Researcher: A tryptophan on a short helix, right beside a glutamate, marks this site on a 4Fe-4S binding protein from the Terrabacteria group.

The target sequence is MSASISDACITCGACVWECPNGAIVPGDPRPVVTAGRCTECYGFFGESQCVVVCPANAIDIALEPVEELAHRFSGLYPGRAPQDTWIWRRTAPAEPG

The starting antibody Fv is VH: QVQLVQSGAEVKKPGASVKVSCKASGYTFTDHAINWVRQAPGQGLEWIGVIRVFSGYPWLDQKFKDRVTITVDKSTSTAYMELSSLRSEDTAVYYCARGLIMYRAFAYWGQGTLVTVSS VL: EIVLTQSPATLSLSPGERATLSCRASESIDDEYGTELNWFQQKPGQPPKLLIHATSTLASGVPSRFSGSGSGTDFTLTISSLEPEDFAVYFCQQTGPHSSTFGGGTKVEIK

Folding the sequences together gives this model.
């Protein structure tokens, strides 16, 4: 499961539209991530857009190996070059404590 | 109440460009995407593309990839669609549209902007 | 690209009659990947109005005489008893995360 949505979700729908893979779909009681389509934004952005846009901080990312995400990307988009792969997770989170 | 208000009608010559605006109100602009659709006189609807407002990331129909630029200005809650190298067959009403909460169906439409391309 | 073919092109009926409009997709519509099949009404000089989304879900404020059904490649919009305001053009639409297409439309006109 590349990403998951917790019960902190307020069902605003922002993540559904911001997901570049269309991996987040309607669900009960909250949106559901289609694991086969989620690349954690590999090939599109340097960080997961659903996390960035979520006002309730309800989304957790599994942090799958990049090789698995790249394989998934190529399966979803045959012949398409991934974008911004050279910056993927290069900016490590600050170590705040 | 959700409202999408578009810029006024345009008359253009072939080879020119047009930029149509779509000002959103009544909701949090960055929570939703904006779609662009056109309709030539007496014809059906043709999807042009979508922009994910928060990221600013567009996805365009292949037919328009080389001629269309879709952008947003978050500070004014306004989306823009620019079509270049205009031809007479680009004469159409251009609409912006927003989806339902949690779904992709286009529930809210702008009033439309007529673009006429004539020599 | 998913092509939507609507039939008939024109449906001539009287008020009170049942209207059945068909939309056939060139590929199966798989809502597991977030692709939706929707129905719109359009009158001259107006933008489209959403009637049905996700195959069968009635949009807010739409009368219950409208209903949608279907799966896979075959979808239907039904108007159980036509009212005068229902004479218009109807479009089906598929909308996925990366694309959207519309059918060519069915004109429902007064006989």
């Amino acid at each position: 499961m590349s990403a998951s949505i917790s019960d902190a979700c307020i069902t605003c729908g922002a993540c559904v539209w911001e997901c570049p893979n269309g991996a987040i779909v309607p669900g009960d009681p909250r949106p559901v991530v289609t694991a086969g389509r989620c690349t954690e934004c590999y090939g599109f952005f340097g960080e997961s857009q659903c996390v960035v846009v979520c006002p309730a901080n309800a989304i957790d990312i599994a942090l799958e190996p990049v090789e698995e995400l790249a394989h998934r990307f190529s399966g979803l988009y045959p012949g398409r070059a991934p974008q911004d792969t050279w910056i993927w997770r290069r900016t490590a989170p600050a170590e705040p404590g | 109440q959700v409202q999408l208000v578009q810029s006024g009608a345009e008359v253009k010559k072939p080879g020119a460009s047009v930029k149509v605006s779509c000002k959103a109100s009544g909701y949090t602009f960055t929570d939703h995407a904006i779609n662009w659709v056109r309709q030539a006189p007496g014809q059906g609807l043709e999807w042009i593309g979508v922009i994910r407002v928060f990221s600013g990331y567009p996805w365009l129909d292949q037919k328009f990839k080389d001629r269309v630029t879709i952008t947003v200005d978050k500070s004014t809650s306004t989306a823009y669609m620019e079509l270049s190298s205009l031809r007479s067959e680009d004469t159409a009403v251009y609409y912006c549209a927003r989806g339902l909460i949690m779904y992709r169906a286009f529930a809210y439409w702008g009033q439309g902007t007529l673009v006429t391309v004539s020599s | 690209e998913i092509v939507l073919t609507q039939s008939p092109a024109t449906l001539s009926l009287s008020p009170g009659e049942r209207a059945t409009l068909s939309c056939r997709a060139s590929e199966s519509i798989d809502d597991e990947y977030g692709t939706e099949l929707n129905w719109f009404q359009q009158k001259p000089g107006q933008p489209p109005k959403l009637l049905i989304h996700a195959t069968s879900t009635l949009a807010s404020g739409v009368p219950s005489r409208f209903s949608g059904s279907g799966s896979g490649t075959d979808f239907t919009l039904t108007i159980s008893s036509l009212e005068p305001e229902d004479f218009a053009v109807y479009f089906c639409q598929q909308t996925g995360p990366h694309s959207s297409t519309f059918g060519g439309g069915t004109k429902v006109e007064i006989k």

What are we looking at?

Modeller: All structures and outcomes here come from prediction, so real binding may differ. That pair is the target's W17 and E18. Antibody residues carry H: or L: and are numbered sequentially along each chain, while target residues have no prefix. The template is the best design so far.

Researcher: What does the first candidate, H:S55R with H:G99N, do?

Modeller: Computed binding goes down. H:S55 in CDR-H2 hydrogen-bonds to E18 through both backbone and side chain. Arginine trades that for a salt bridge with E47, and H:V53 also loses its bond to E18. H:N99 gains contact with W17, but the loosened hold on E18 probably matters more.

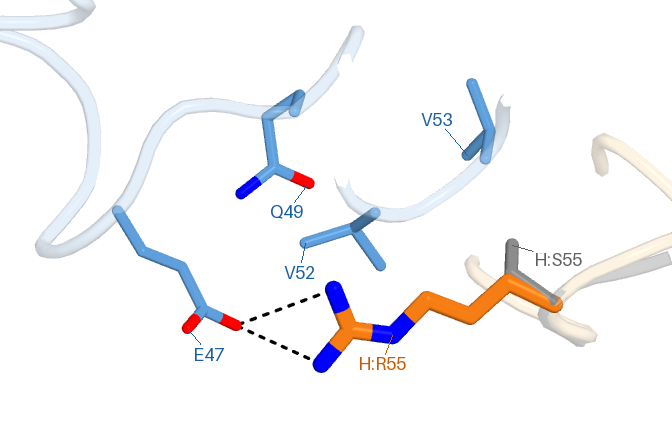
H:S55R near E47, Q49, V52 and V53, with the old side chain gray and laid onto the new pose, the new one orange and target residues blue. The close-ups each come from a single predicted structure, whose polar contacts are dashed; some don't hold up in repeat predictions, and the text doesn't count them.

Researcher: And H:L100M with H:I101T, in CDR-H3?

Modeller: The pair is predicted to be helpful and becomes the template. Position H:100 only grazes W17 either way. H:I101 brushes T11 and C12, whereas threonine makes a backbone hydrogen bond to W17. That may outweigh H:Y57 losing its bond to Q83, though neither substitution is tested alone.

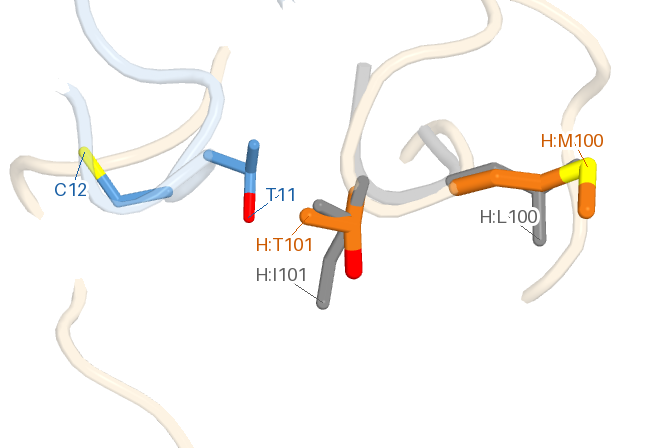
H:I101T and H:L100M, with T11 and C12.

Researcher: What about H:T30P with H:V53I?

Modeller: Computed binding holds steady, so the template stays. Proline skims E18 as threonine does. H:I53 restores a backbone bond to E18 that the template lacks, and H:H32 settles against W17, with no evident benefit.

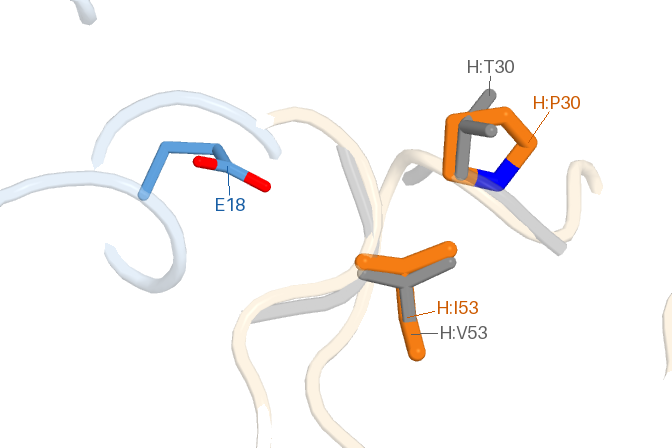
H:V53I and H:T30P beside E18.

Researcher: How do H:Y103M and L:D31G fare?

Modeller: They are predicted to be harmful. Methionine keeps the tyrosine's contact with P26, and L:31 has no stable partner before or after. However, the backbone bonds from H:T101 to W17 and L:E32 to T34 vanish, suggesting that the loops shift.

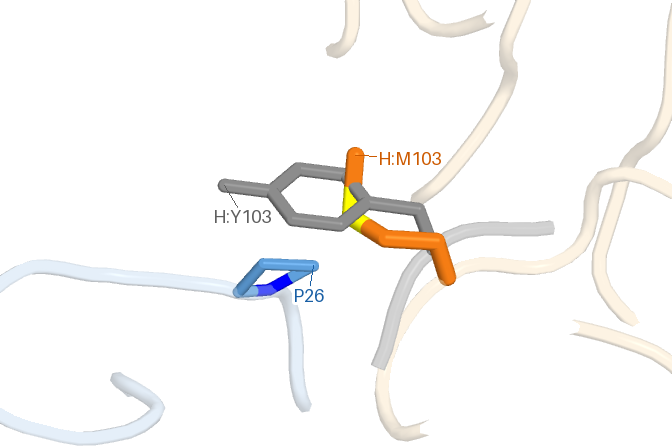
H:Y103M beside P26.

Researcher: And H:D31Y, in CDR-H1?

Modeller: Computed binding goes up, and the tyrosine is carried forward. Aspartate touches only A14, while the ring also covers C12 and P55. This patch is largely nonpolar, so a broad aromatic face plausibly suits it better than a short, charged side chain.

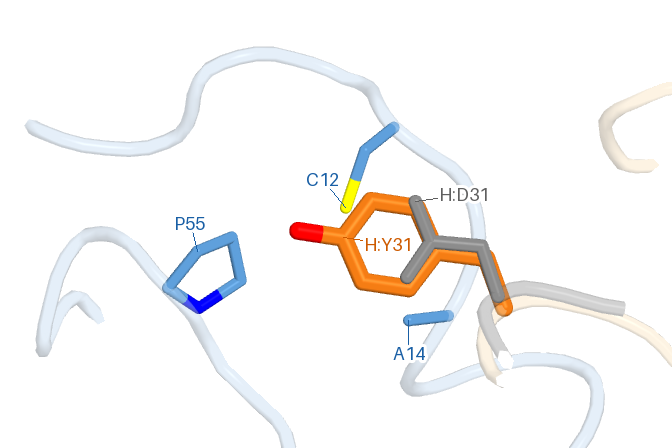
H:D31Y with C12, A14 and P55.

Researcher: What happens with H:R104L?

Modeller: It is predicted to be harmful. Both side chains lie against W17, but with leucine, H:M102 loses G13 and P26, and L:H98 loses Y77. Arginine can stack on a tryptophan ring, and here it may also help position the neighbouring loops.

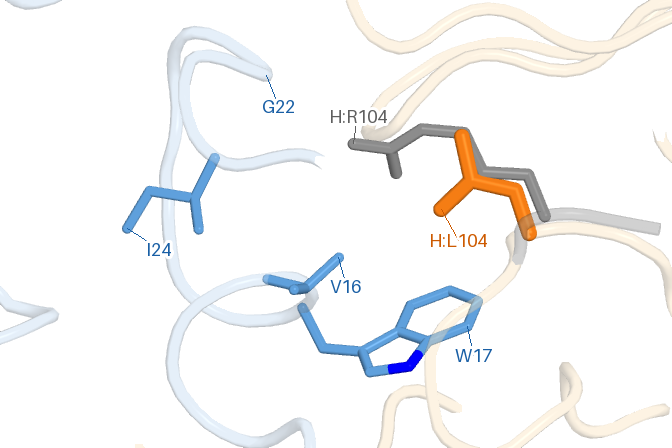
H:R104L with V16, W17, G22 and I24.

Researcher: Next, H:S55Y with H:T101L?

Modeller: Computed binding goes down sharply. Tyrosine reaches E47, Q49 and V52 but gives up serine's bonds to E18, and H:F54 loses E18 too. Leucine drops the bond to W17 and merely brushes T11, C12 and G13. Despite new contacts elsewhere, both W17 and E18 are less well held. As with arginine, bulk at H:55 seems to displace the loop.

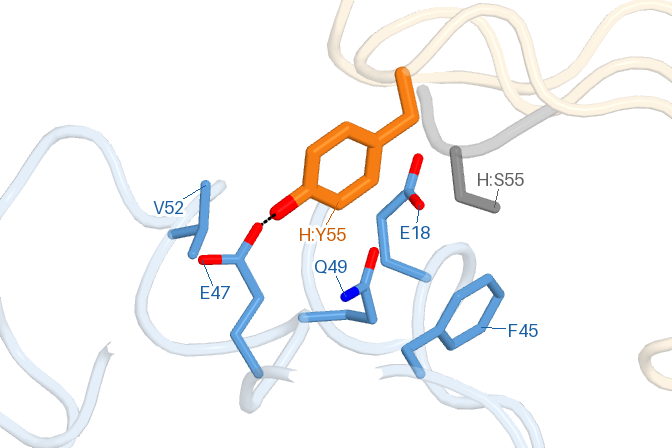
H:S55Y with E18, F45, E47, Q49 and V52.

Researcher: What does L:Y33N do in CDR-L1?

Modeller: It is predicted to be harmless, and the template is unchanged. Tyrosine rests against T34 and R37, while asparagine only skims G22 and R37. The ring's contacts apparently contribute little.

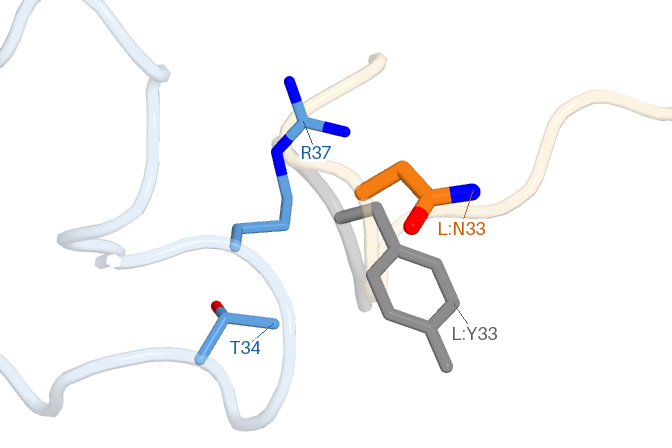
L:Y33N near T34 and R37.

Researcher: And H:F54T with L:G34E?

Modeller: Computed binding goes down. Threonine keeps phenylalanine's backbone bond to E18 but misses V52. H:S55 also loses its bonds to E18, and H:Y57 leaves F44. Where glycine grazes V25, glutamate forms a salt bridge with R37, which seems too little to offset the disturbance in CDR-H2.

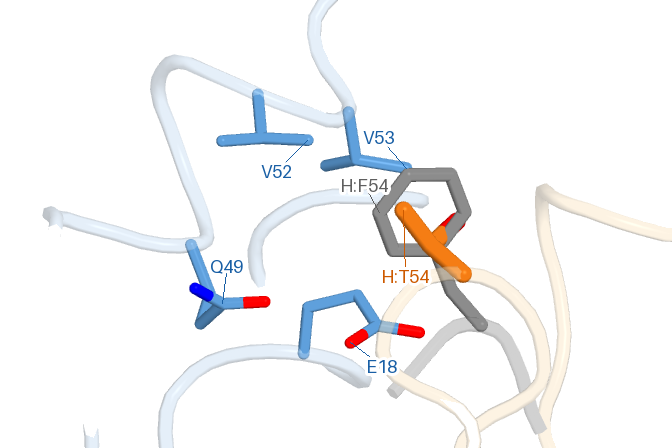
H:F54T with E18, Q49, V52 and V53.

Researcher: How about H:T101M with L:H98M?

Modeller: That candidate is predicted to be harmful. H:M101 keeps the backbone bond to W17 and adds C12. In CDR-L3, methionine still touches P20 and N21, but loses Y77 and histidine's hydrogen bond to the P20 backbone. H:R52 also loses its bond to W17. The missing polar contacts are a likely cause, though the two substitutions cannot be separated.

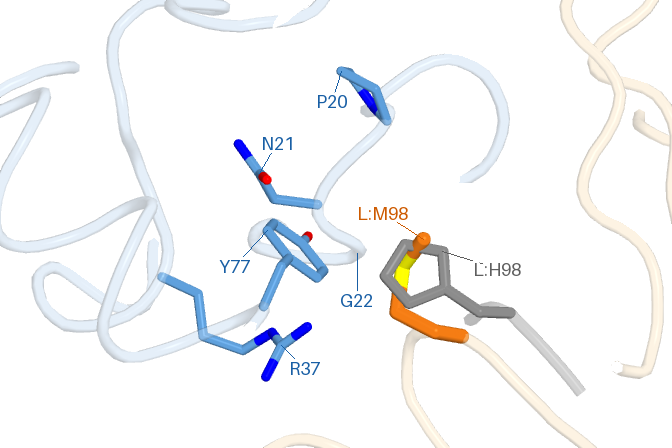
L:H98M with P20, N21, G22, R37 and Y77.

Researcher: What about H:F54H?

Modeller: Computed binding is about level, so the template stands. Histidine loses V52 but keeps V53 and the backbone bond to E18, while H:R52 gains P20. Threonine misses V52 too, so that contact looks dispensable. A flat ring may be what keeps the loop seated.

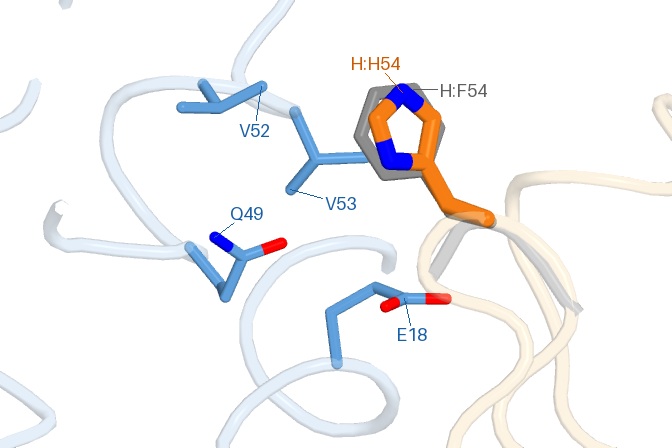
H:F54H with E18, Q49, V52 and V53.

Researcher: And H:Y103R with L:G34I?

Modeller: Together they are predicted to be harmless, but are not kept. Arginine lies on P26 as tyrosine does. Isoleucine fills space by V25 and R37 that glycine leaves open, and L:H98 gains a hydrogen bond to Y77, but L:Y33 loses R37. The changes may simply balance.

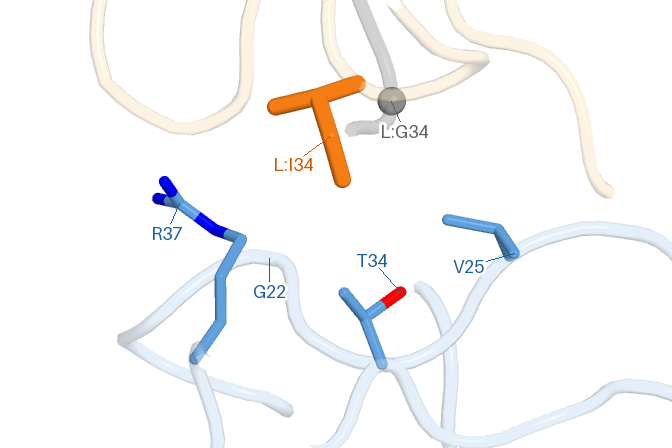
L:G34I with G22, V25, T34 and R37.

Researcher: What comes of H:R52N with H:F54W?

Modeller: Computed binding goes down steeply, and the prediction finds no reliable placement for the antibody. In the template, H:R52 hydrogen-bonds to the backbone of W17 and C19, and H:F54 fits against E18, V52 and V53. Asparagine may be too short or tryptophan too large, but that is conjecture.

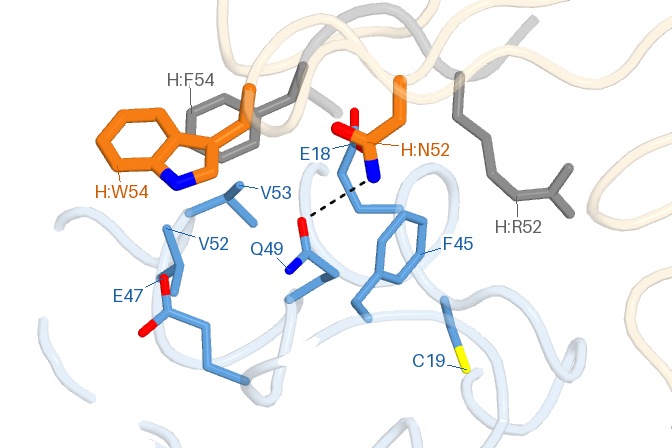
H:F54W and H:R52N with E18, C19, F45, E47, Q49, V52 and V53.

Researcher: And H:H32W with H:F54I?

Modeller: These are predicted to be very harmful, again with no trustworthy arrangement to read contacts from. H:H32 sits at the fringe of W17, where tryptophan might crowd, and branched isoleucine may be a poor stand-in for the ring beside E18. Either could be responsible.

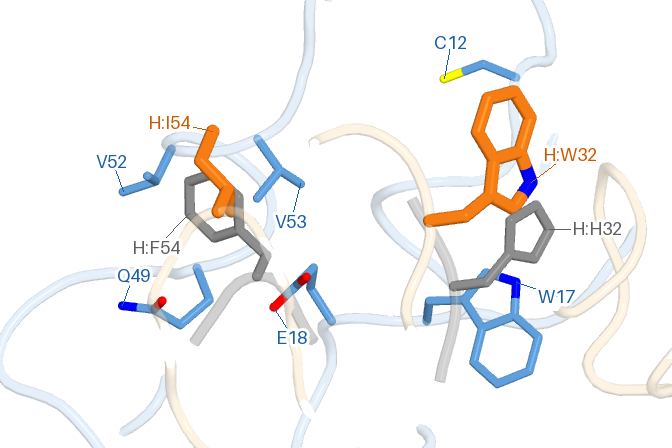
H:F54I and H:H32W with C12, W17, E18, Q49, V52 and V53.

Researcher: What do H:Y57F and L:H98N do?

Modeller: Computed binding goes up, and both enter the template. Without the hydroxyl, H:F57 forgoes hydrogen bonds to R80 and Q83, but keeps F44 and F45 and adds P20, a nonpolar setting that suits it. L:N98 loses N21 and Y77 yet retains the P20 backbone bond, which methionine lacks, and L:P97 picks up N21. The credit belongs to the pair.

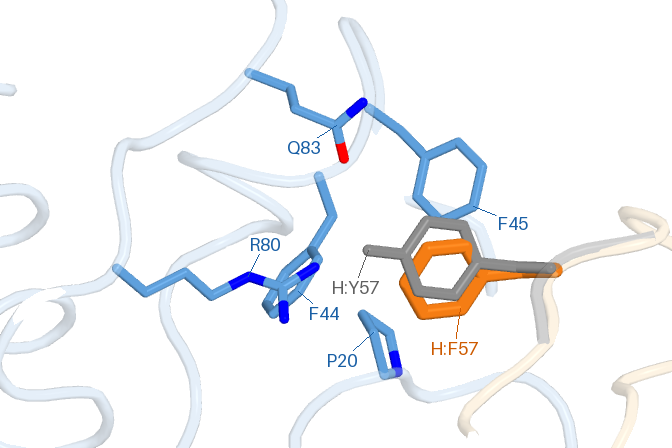
H:Y57F with P20, F44, F45, R80 and Q83.

Researcher: Which design comes out best overall?

Modeller: That one, carrying H:D31Y, H:Y57F, H:L100M, H:I101T and L:H98N. Its predicted binding is far better than the starting antibody's, with moderate confidence in the interface.

Its sequence is VH: QVQLVQSGAEVKKPGASVKVSCKASGYTFTYHAINWVRQAPGQGLEWIGVIRVFSGFPWLDQKFKDRVTITVDKSTSTAYMELSSLRSEDTAVYYCARGMTMYRAFAYWGQGTLVTVSS VL: EIVLTQSPATLSLSPGERATLSCRASESIDDEYGTELNWFQQKPGQPPKLLIHATSTLASGVPSRFSGSGSGTDFTLTISSLEPEDFAVYFCQQTGPNSSTFGGGTKVEIK

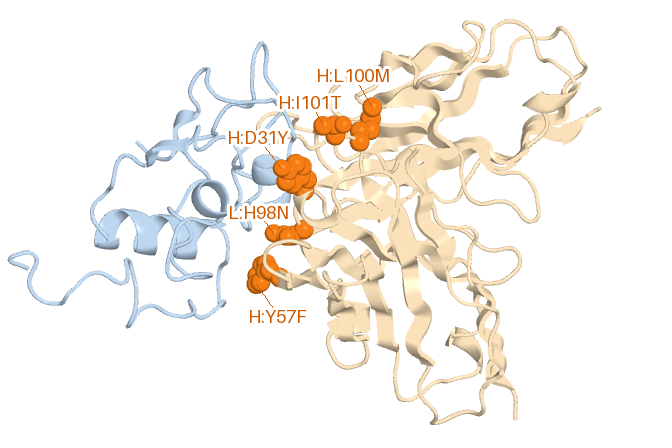
The whole final complex, with the target pale blue, the antibody pale orange and side chains that differ from the start as orange spheres.

Researcher: So what does this target want from a binder?

Modeller: The predictions favor a close hold on W17 and E18. Around W17, that means arginine at H:52 to reach the target backbone, arginine at H:104 against the ring, and threonine at H:101. Around E18, it means a small hydrogen-bonding serine at H:55 and a modest ring, phenylalanine or histidine, at H:54.

They also favor aromatics on the flanking nonpolar patches, with tyrosine at H:31 over C12, A14 and P55, and phenylalanine at H:57 against P20, F44 and F45. L:98 seems to need a hydrogen-bond donor for the P20 backbone, while L:33 is more forgiving. They argue against bulk at H:55, leucine at H:104, and gaining outlying salt bridges at the cost of the bonds to E18.